# Reading an antibody's interface with a DUF503 protein

The surface this antibody covers on its target, a DUF503 domain-containing protein from Gammaproteobacteria, is made of two helical stretches rich in arginine and lysine, together with the loops beside them. The binder is an Fv, a pair of heavy and light variable domains. Every structure here is a computer model, and every effect on binding is calculated rather than measured.

Target sequence: MEPPHVGVMTLHFQVYGCETVRDKKRVFAPMRRIWGKEPDLAVAEIADQDDPGLATWSVVTTGPDPQLLQHRLQEVEKAILARIDAPILDTKVEID

Starting design: VH: EVQLVESGGGLVQPGGSLRLSCAASGFTISSYWIHWVRQAPGKGLEWIGEIRADLGVANVHEKFKDRFTISVDKAKNSAYLQMNSLRAEDTAVYYCTRRRRTPLGLLILDVWGQGTLVTVSS VL: DIQLTQSPSSLSASVGDRVTITCRASESLSDDGVNDLQWYQQKPGKAPKLLIYAADELESGVPSRFSGSGSGTDFTLTISSLQPEDFATYYCQQLYATPTFGQGTKLEIK

Predicted structure:
């Protein structure tokens, strides 16, 4: 049995127009609603939870081929950018 | 004053290609997201995809991802839907619409064009 | 994708009638008491027009005879006293996840 590979994408966002953390939560609700429901993805906010002006999200995937994982995460990043109403400050991708 | 106008529809044969335009006036397209939605004759509304106009980054529904591409030209204040490998079931009125965030933080499609008809017929 | 099922598919009513249209979502559209459910009106040959957002918030310029209610998975559009210009097709819509529309409810003059 071949060991699986793991891909981790970390997204750092600047958030505008939010007075409270509750306002920010609504901006990022699609993260769990869309990508958190994909069978091959795990999605969580991992930092800046108490700051209404910043958000840090992680997307994790696994599979047998690291090049396919990188392609998958690139597609997911594009979809996130097209939907989430916040600018990305930085994206980091690490494959095991 | 705020308007979206679709153009580029027409008659095309199966397997053909067509590029639709969505011209914005009364607002700067790069400050918004543009969505494409279609409606087959006598049928309901079907979402195609979205684009973040400032970055030109699009998300197209899996159903259309292989054949349809969404793009934007900020200088022309316009968005585009490129449709390839067209089929009879793609016959529809195609709308572009603008996404806005409401005070409650929800997203809505507040401005719609009047639509452009695409007919795919042999 | 989240399925939105409208009921009825069509109905006939007279000017002055009270009309109720329902929309059921295949999963909850609610976050912190805010429901991501919109209602649109569409007349033949015209683009959809937004009536209601967040299940019960009336869009600016929409007559007060239109109202929305419901939460979670079950939502209702009500027209309290039909006017001649209200005969149209009505769609519910969500942007909670990948956008989807209900199949539509055609409201016809009796």
């Amino acid at each position: 049995m071949e060991p699986p590979h793991v891909g981790v994408m970390t997204l750092h966002f600047q958030v505008y127009g939010c007075e409270t953390v509750r306002d920010k939560k609504r901006v990022f609700a699609p993260m769990r609603r869309i990508w958190g429901k994909e069978p091959d993805l795990a999605v969580a906010e991992i930092a800046d939870q108490d700051d209404p002006g910043l958000a840090t999200w992680s997307v994790v995937t696994t599979g047998p081929d690291p090049q396919l994982l990188q392609h998958r995460l690139q597609e997911v990043e594009k979809a996130i950018l097209a939907r989430i109403d916040a600018p990305i400050l930085d994206t980091k991708v690490e494959i095991d | 004053e705020v308007q979206l106008v679709e153009s580029g529809g027409g008659l095309v044969q199966p397997g053909g290609s067509l590029r639709l335009s969505c011209a914005a006036s009364g607002f700067t397209i790069s400050s918004y997201w543009i969505h494409w939605v279609r409606q087959a004759p006598g049928k309901g509304l079907e979402w195609i995809g979205e684009i973040r106009a400032d970055l030109g980054v699009a998300n197209v529904h899996e159903k259309f991802k292989d054949r349809f591409t969404i793009s934007v030209d900020k200088a022309k204040n316009s968005a585009y839907l490129q449709m390839n490998s067209l089929r009879a079931e793609d016959t529809a009125v195609y709308y572009c619409t603008r996404r806005r965030r409401t005070p409650l933080g929800l997203l809505i499609l507040d401005v719609w064009g009047q639509g452009t008809l695409v007919t795919v017929s042999s | 994708d989240i399925q939105l099922t409208q009921s009825p598919s069509s109905l006939s009513a007279s000017v002055g009638d009270r009309v109720t249209i329902t929309c059921r979502a295949s999963e909850s559209l609610s976050d912190d008491g805010v429901n991501d459910l919109q209602w649109y009106q569409q007349k033949p040959g015209k683009a959809p027009k937004l009536l209601i957002y967040a299940a019960d918030e009336l869009e600016s310029g929409v007559p007060s005879r239109f109202s929305g209610s419901g939460s979670g998975t079950d939502f209702t559009l009500t027209i309290s006293s039909l006017q001649p210009e209200d005969f149209a097709t009505y769609y519910c819509q969500q942007l909670y996840a990948t956008p989807t529309f209900g199949q539509g409810t055609k409201l016809e003059i009796k």

Binder residues carry H: for the heavy chain or L: for the light chain, while target residues have no prefix. Numbering runs sequentially along each chain. Each mutant is built from the best design so far and compared with it.

## The light chain and the basic helices

L:D31 in CDR-L1 forms a salt bridge with R33, and L:Y96 in CDR-L3 rests against the same arginine. With L:D31N/L:Y96R, is binding tightened or loosened?

Prediction: greatly loosened, by the look of it. The model cannot place the mutant reliably on the target. Removing a negative charge and adding a positive one beside R33 probably turns attraction into repulsion, though the two effects cannot be separated.

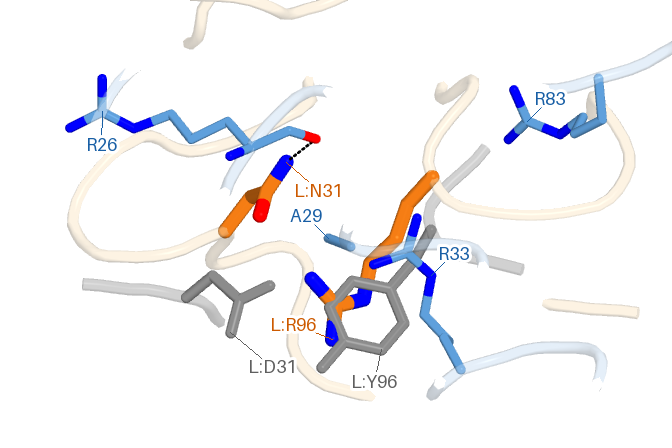
L:D31N/L:Y96R with R26, A29, R33 and R83, showing old side chains in gray, new ones in orange and target residues in blue. Only one of the repeated predictions is pictured each time, with dashes for its possible hydrogen bonds; some don't hold up in repeat predictions, and the text doesn't count them.

H:R99 in CDR-H3 hydrogen-bonds to the backbone of R83, despite their like charges, and L:L95 in CDR-L3 bonds to R83 through its own backbone. Does H:R99A/L:L95D weaken the interaction?

Prediction: yes, severely. No dependable bound structure emerges. Alanine cannot replace the arginine's hydrogen bond, and aspartate may be costly to bury even near a positive residue.

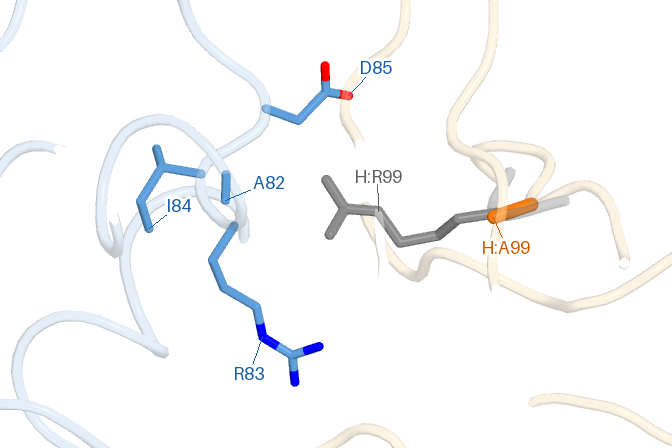
H:R99A with target residues A82, R83, I84 and D85.

L:T98 in CDR-L3 only grazes I34 and R83. Should L:T98I be avoided?

Prediction: no, it boosts binding. The isoleucine settles against I34. It branches like threonine but is larger and entirely nonpolar, which probably suits this hydrophobic spot among the charges. L:T98I is carried forward.

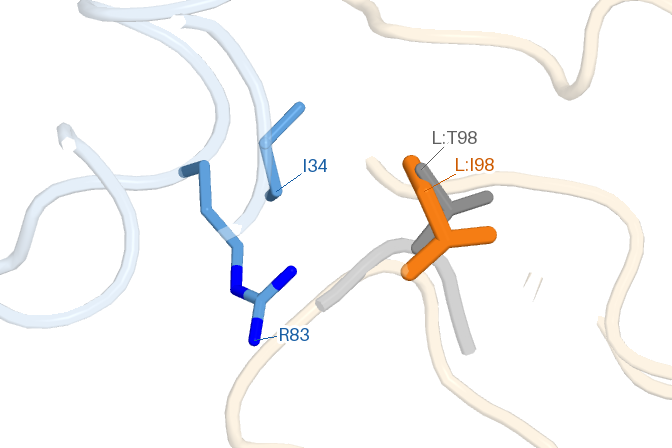
L:T98I with target residues I34 and R83.

## Around A82 and R83

H:G56 in CDR-H2 has no lasting contact with the target, while the backbone of L:A97 in CDR-L3 hydrogen-bonds to R83. Does H:G56D/L:A97I bind more tightly than the best design so far?

Prediction: no, much less tightly. The mutant's position on the target is uncertain. Isoleucine could crowd the space near R83 and aspartate could restrict the loop at the former glycine, but this pair cannot tell us which matters.

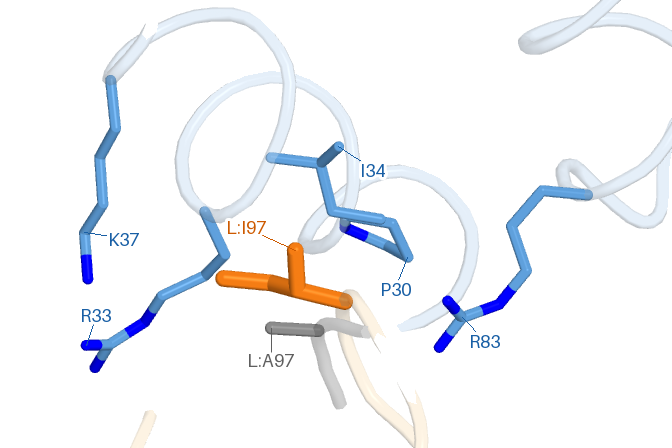
L:A97I laid onto the earlier design's pose, with P30, R33, I34, K37 and R83.

H:E50 in CDR-H2 lies against A82 and R83, and L:E27 in CDR-L1 forms a salt bridge with K37. Does H:E50G/L:E27D tighten binding or loosen it?

Prediction: it appears to loosen it sharply. The model finds no convincing complex. Glycine removes an acidic side chain beside R83, and the shorter aspartate may struggle to reach K37.

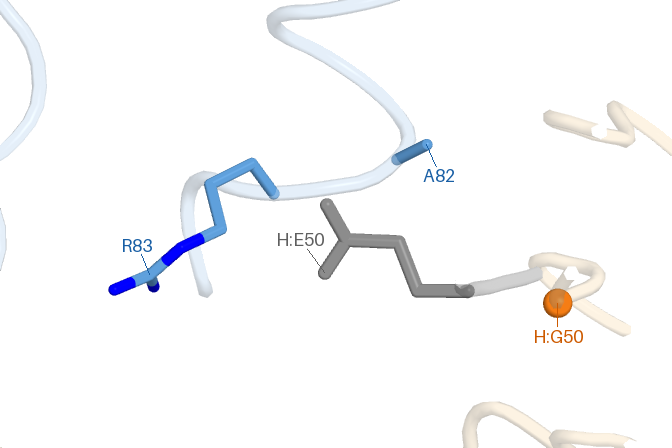
H:E50G with target residues A82 and R83.

H:R99 and L:A97 both hydrogen-bond to R83, the former to its backbone. Does H:R99N/L:A97V weaken the interaction?

Prediction: yes, it does. Valine keeps the backbone bond and touches I34, but asparagine makes no lasting contact. H:W33 gains I84 and H:V57 gains A82, while H:E50 leaves A82 and R83 and H:N59 leaves A79. The heavy chain seems to shift, perhaps because asparagine is too short to anchor it.

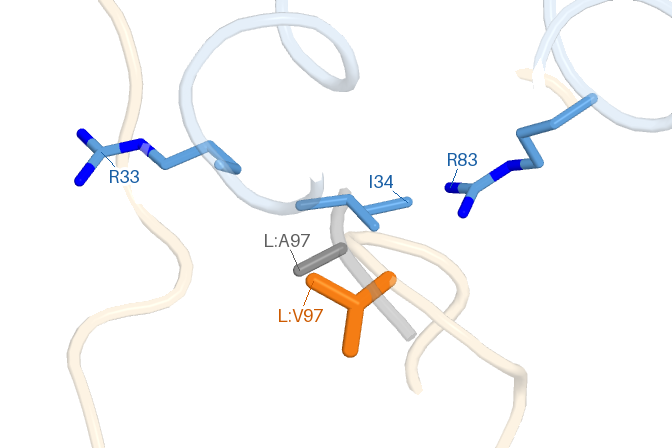
L:A97V with target residues R33, I34 and R83.

The same two R83 partners can take longer replacements. Should H:R99Q/L:A97I be avoided?

Prediction: yes, binding drops. Isoleucine retains the backbone bond and touches R33 and I34, but glutamine fails to engage the target. The heavy chain's contacts rearrange as in the previous mutant, and H:R101 also meets V27. Added nonpolar contact does not appear to make up for what is lost.

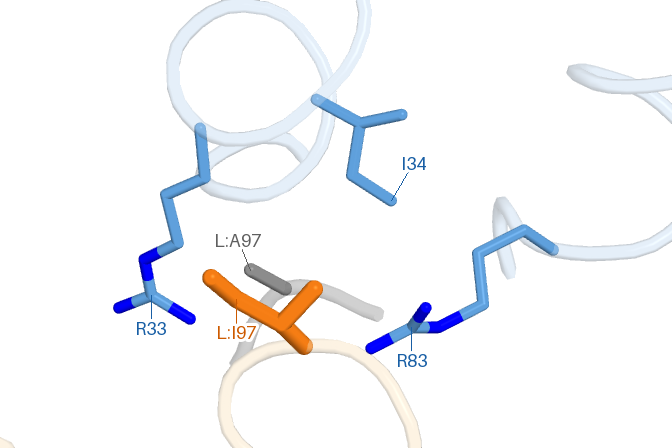
L:A97I with target residues R33, I34 and R83.

Another pairing at these R83-bonding positions is H:R99Q/L:A97R. Does it bind more tightly than the best design so far?

Prediction: no, far less tightly. No trustworthy binding arrangement is found. Only L:97 differs from the previous mutant, so arginine looks less suitable there than isoleucine, plausibly because it brings bulk and positive charge near R33, K37 and R83.

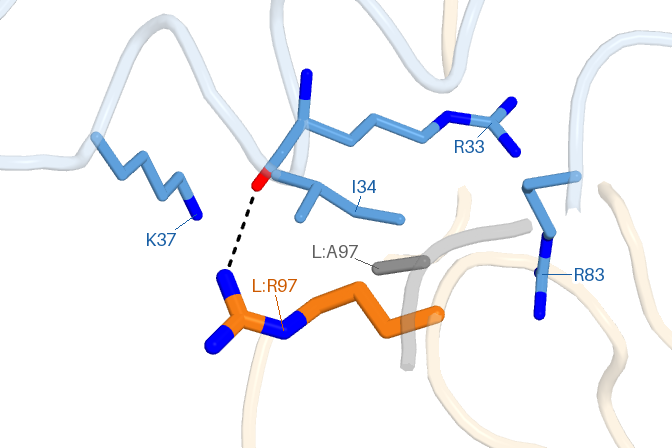
L:A97R with target residues R33, I34, K37 and R83.

## Where CDR-H3 and CDR-L3 meet the target

The backbone of H:L104 in CDR-H3 hydrogen-bonds to R26, and L:I98 leans on I34. With H:L104D/L:I98T, is binding tightened or loosened?

Prediction: loosened, it seems. Aspartate keeps the backbone bond but gains no salt bridge, and threonine again only brushes I34 and R83. Undoing L:T98I could account for the decline, leaving the aspartate's own effect unclear.

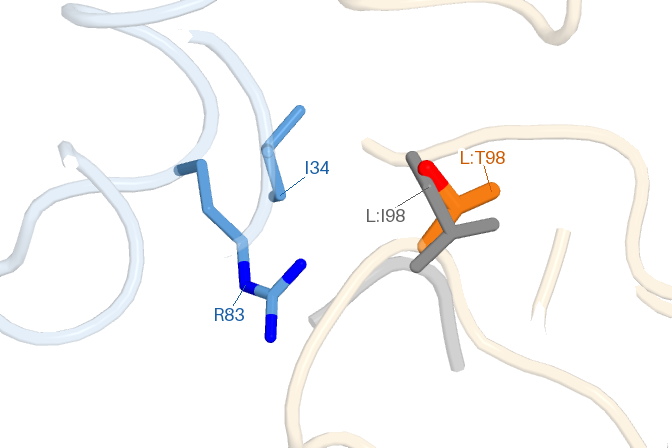
L:I98T with target residues I34 and R83.

H:R101 in CDR-H3 forms a salt bridge with D85 and a hydrogen bond to the Y16 backbone. L:L95 makes its backbone bond to R83. Does H:R101L/L:L95Y weaken the interaction?

Prediction: yes, it weakens it. Leucine touches D85 but can make neither polar interaction, a likely cost. Tyrosine keeps its backbone bond and lies against R83. Elsewhere, H:W33 trades its bond to A82 for contact with L81, H:E50 loses R83 and H:N59 loses A79.

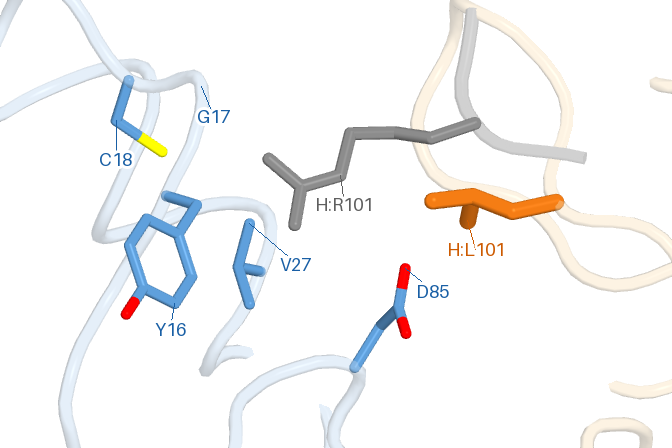
H:R101L with target residues Y16, G17, C18, V27 and D85.

L:A97, whose backbone bonds to R83, has so far changed only alongside other residues. Should L:A97I on its own be avoided?

Prediction: yes, binding drops steeply. The model no longer settles on a reliable complex, so this mutation could explain the H:G56D/L:A97I result by itself. Crowding is plausible, although isoleucine did fit alongside H:R99Q, where the heavy chain's contacts had shifted.

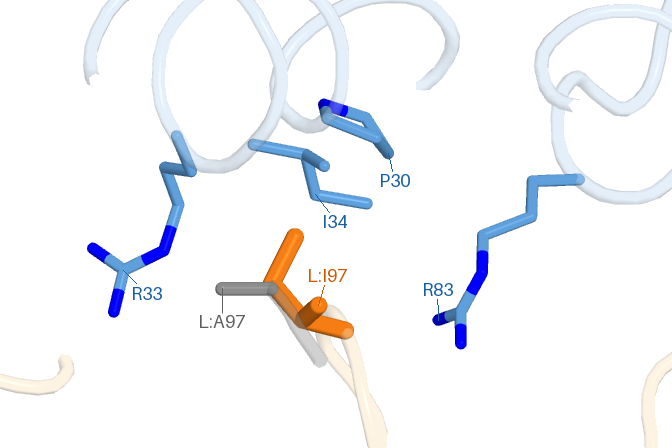
L:A97I with target residues P30, R33, I34 and R83.

H:E50 sits against A82 and R83, while H:R101 holds D85 and the Y16 backbone. Does H:E50Y/H:R101K bind more tightly than the best design so far?

Prediction: no, much less tightly. How this mutant would sit on the target is unresolved. Tyrosine may be too bulky, and lysine keeps the charge but lacks arginine's broad, flat hydrogen-bonding group. Either could contribute.

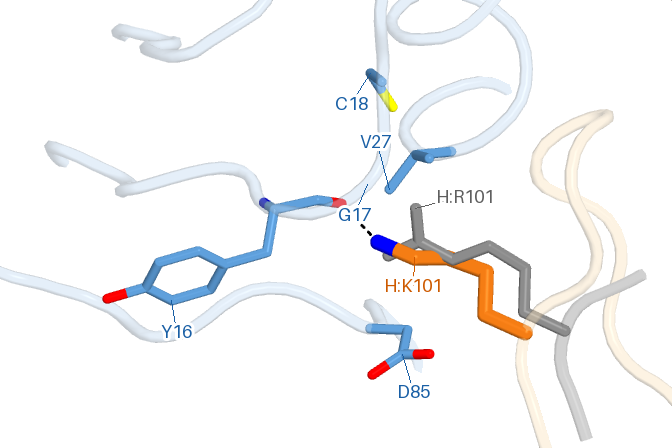
H:R101K with target residues Y16, G17, C18, V27 and D85.

H:E50 touches R83, and H:R99 bonds to that residue's backbone. Does H:E50K/H:R99S tighten binding or loosen it?

Prediction: it looks greatly loosened. The model offers no credible placement. Lysine reverses a charge beside R83, and serine is probably too short to reach the backbone. Like the glycine and tyrosine mutants at H:50, this one lacks the acid, though each also carries a second mutation.

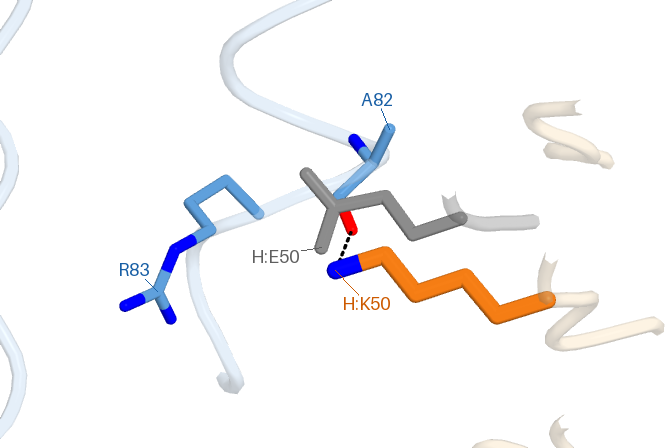
H:E50K with target residues A82 and R83.

In CDR-L3, L:L95 bonds to R83 through its backbone and L:Y96 rests on R33. Does L:L95V/L:Y96K weaken the interaction?

Prediction: yes, the interaction weakens. Valine loses steady contact with the target. Lysine still touches R33 but sits near K37, where it may be repelled. H:R52, H:V57 and H:L107 gain contacts along A82 to I84, but the L:D32 salt bridge to R22, the H:R101 bond to Y16 and the H:V57 contact with K78 all disappear.

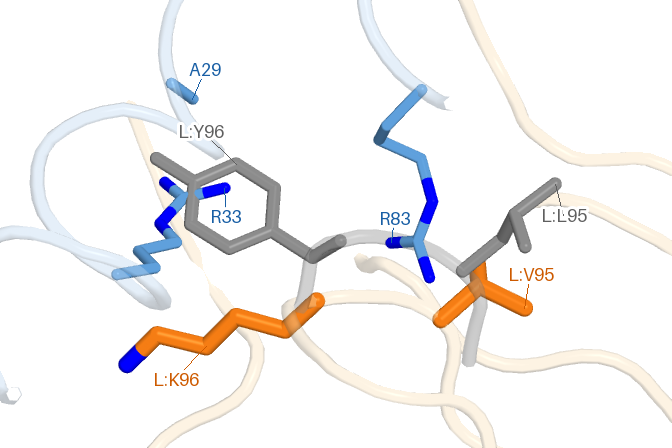
L:L95V/L:Y96K with target residues A29, R33 and R83.

H:S31 in CDR-H1 makes no stable contact, and H:G105 in CDR-H3 just skims R26. Should H:S31T/H:G105F be avoided?

Prediction: no, the pair boosts binding. Threonine stays clear of the target, while phenylalanine nestles against G17, C18, D23 and V27. The ring plausibly fills space that glycine left empty, though neither mutation is tested alone. Both are carried forward, joining L:T98I.

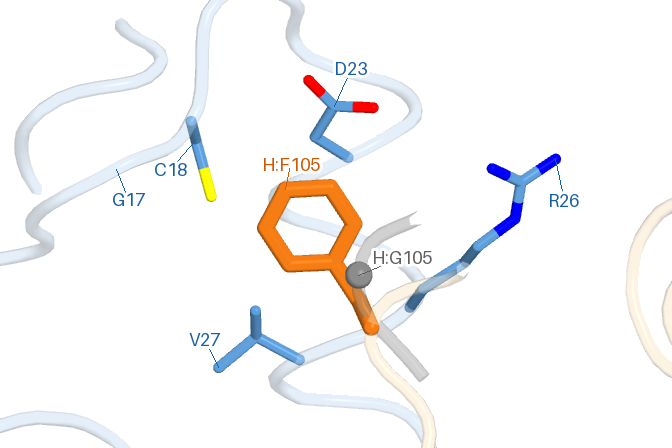
H:G105F with target residues G17, C18, D23, R26 and V27.

## The R83 region and the heavy chain's edge

L:L95 still contacts R83 through its backbone. Does L:L95N bind more tightly than the best design so far?

Prediction: no, far less tightly. Asparagine keeps that bond and adds another to R83, but H:R99 loses its hold on the R83 backbone and H:F105 slips off G17. Leucine may help support the neighboring loops in a way that aspartate, tyrosine, valine and asparagine do not. A new hydrogen bond need not be a net gain.

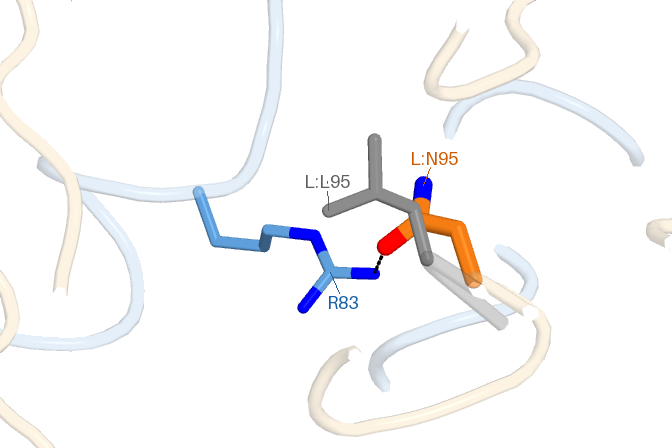
L:L95N with target residue R83.

L:A97 also bonds to R83, now in a design containing H:T31 and H:F105. With L:A97I in this setting, is binding tightened or loosened?

Prediction: greatly loosened, by the look of it. The backbone bond survives, H:E50 gains a salt bridge with R83, H:F105 reaches P30 and L:D32 bonds to R26. However, H:R99 and H:R52 lose their bonds to the backbones of R83 and A86. The larger side chain seems to nudge the heavy chain off these anchors.

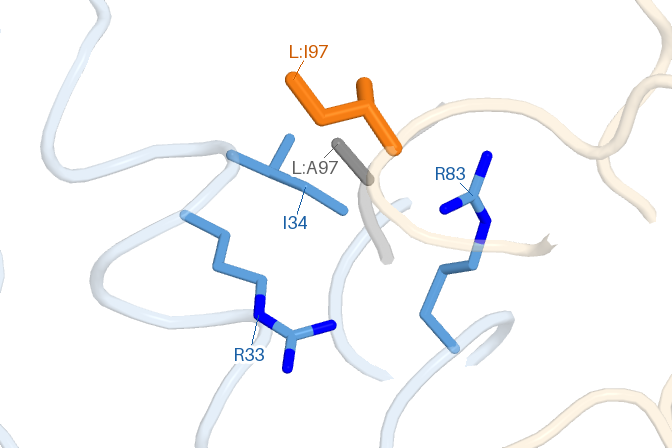
L:A97I with target residues R33, I34 and R83.

H:W33 in CDR-H1 hydrogen-bonds to the A82 backbone and lies against D85, while H:G56 has no steady partner. Does H:W33T/H:G56D weaken the interaction?

Prediction: no, the interaction tightens. Threonine hardly reaches A82 and aspartate makes no lasting contact, but H:R99 now presses against R83 and H:R101 bonds to the D85 backbone. Removing the large ring may let these arginines settle closer, while the added acid may suit the basic surface. Their separate contributions are unknown, and both mutations are kept.

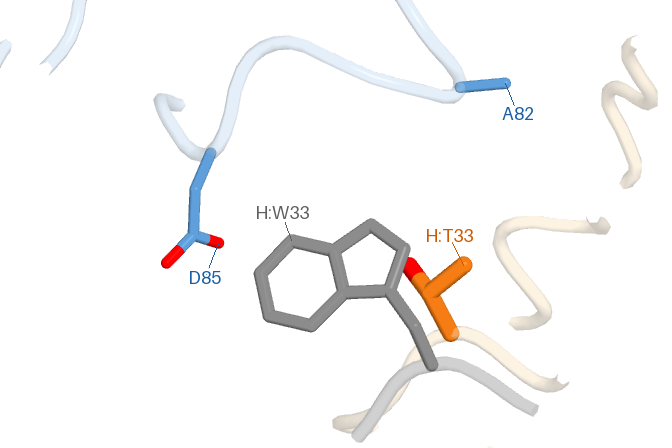
H:W33T with target residues A82 and D85.

## What this target wants from a binder

The best design overall carries H:S31T/H:W33T/H:G56D/H:G105F/L:T98I. It is predicted to bind far better than the starting design, and its interface is modelled with confidence.

Final design: VH: EVQLVESGGGLVQPGGSLRLSCAASGFTISTYTIHWVRQAPGKGLEWIGEIRADLDVANVHEKFKDRFTISVDKAKNSAYLQMNSLRAEDTAVYYCTRRRRTPLFLLILDVWGQGTLVTVSS VL: DIQLTQSPSSLSASVGDRVTITCRASESLSDDGVNDLQWYQQKPGKAPKLLIYAADELESGVPSRFSGSGSGTDFTLTISSLQPEDFATYYCQQLYAIPTFGQGTKLEIK

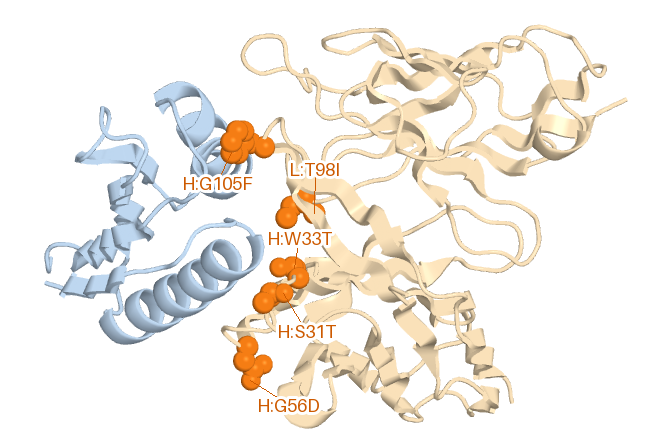
The whole final complex, with the target in pale blue, the binder in pale orange and side chains that differ from the start as orange spheres.

The predictions favor a firm hold on the target's L81 to A86 stretch. Arginines at H:52 and H:99 bond to its backbone, and another at H:101 pairs with D85. Glutamate at H:50 lies beside R83, while leucine at L:95 and a small alanine at L:97 present their backbones to it. H:L55, H:V57 and H:N59 cover the adjoining helix.

On the other helical stretch, the favored designs keep L:E27, L:D31 and L:D32 as acids opposite K37, R33 and R22, with L:Y96 against R33. They also fill open space with nonpolar side chains: isoleucine at L:98 against I34, and phenylalanine at H:105 against G17, C18, D23 and V27. Tryptophan at H:33 appears dispensable, at least alongside H:G56D.

The predictions argue against enlarging L:97, replacing L:L95, giving up the arginines at H:99 and H:101, or placing positive charge at H:50, L:96 or L:97. Much of this evidence comes from paired mutations. The single-mutation evidence is clearest in CDR-L3, where it favors isoleucine at L:98 and disfavors both isoleucine at L:97 and asparagine at L:95.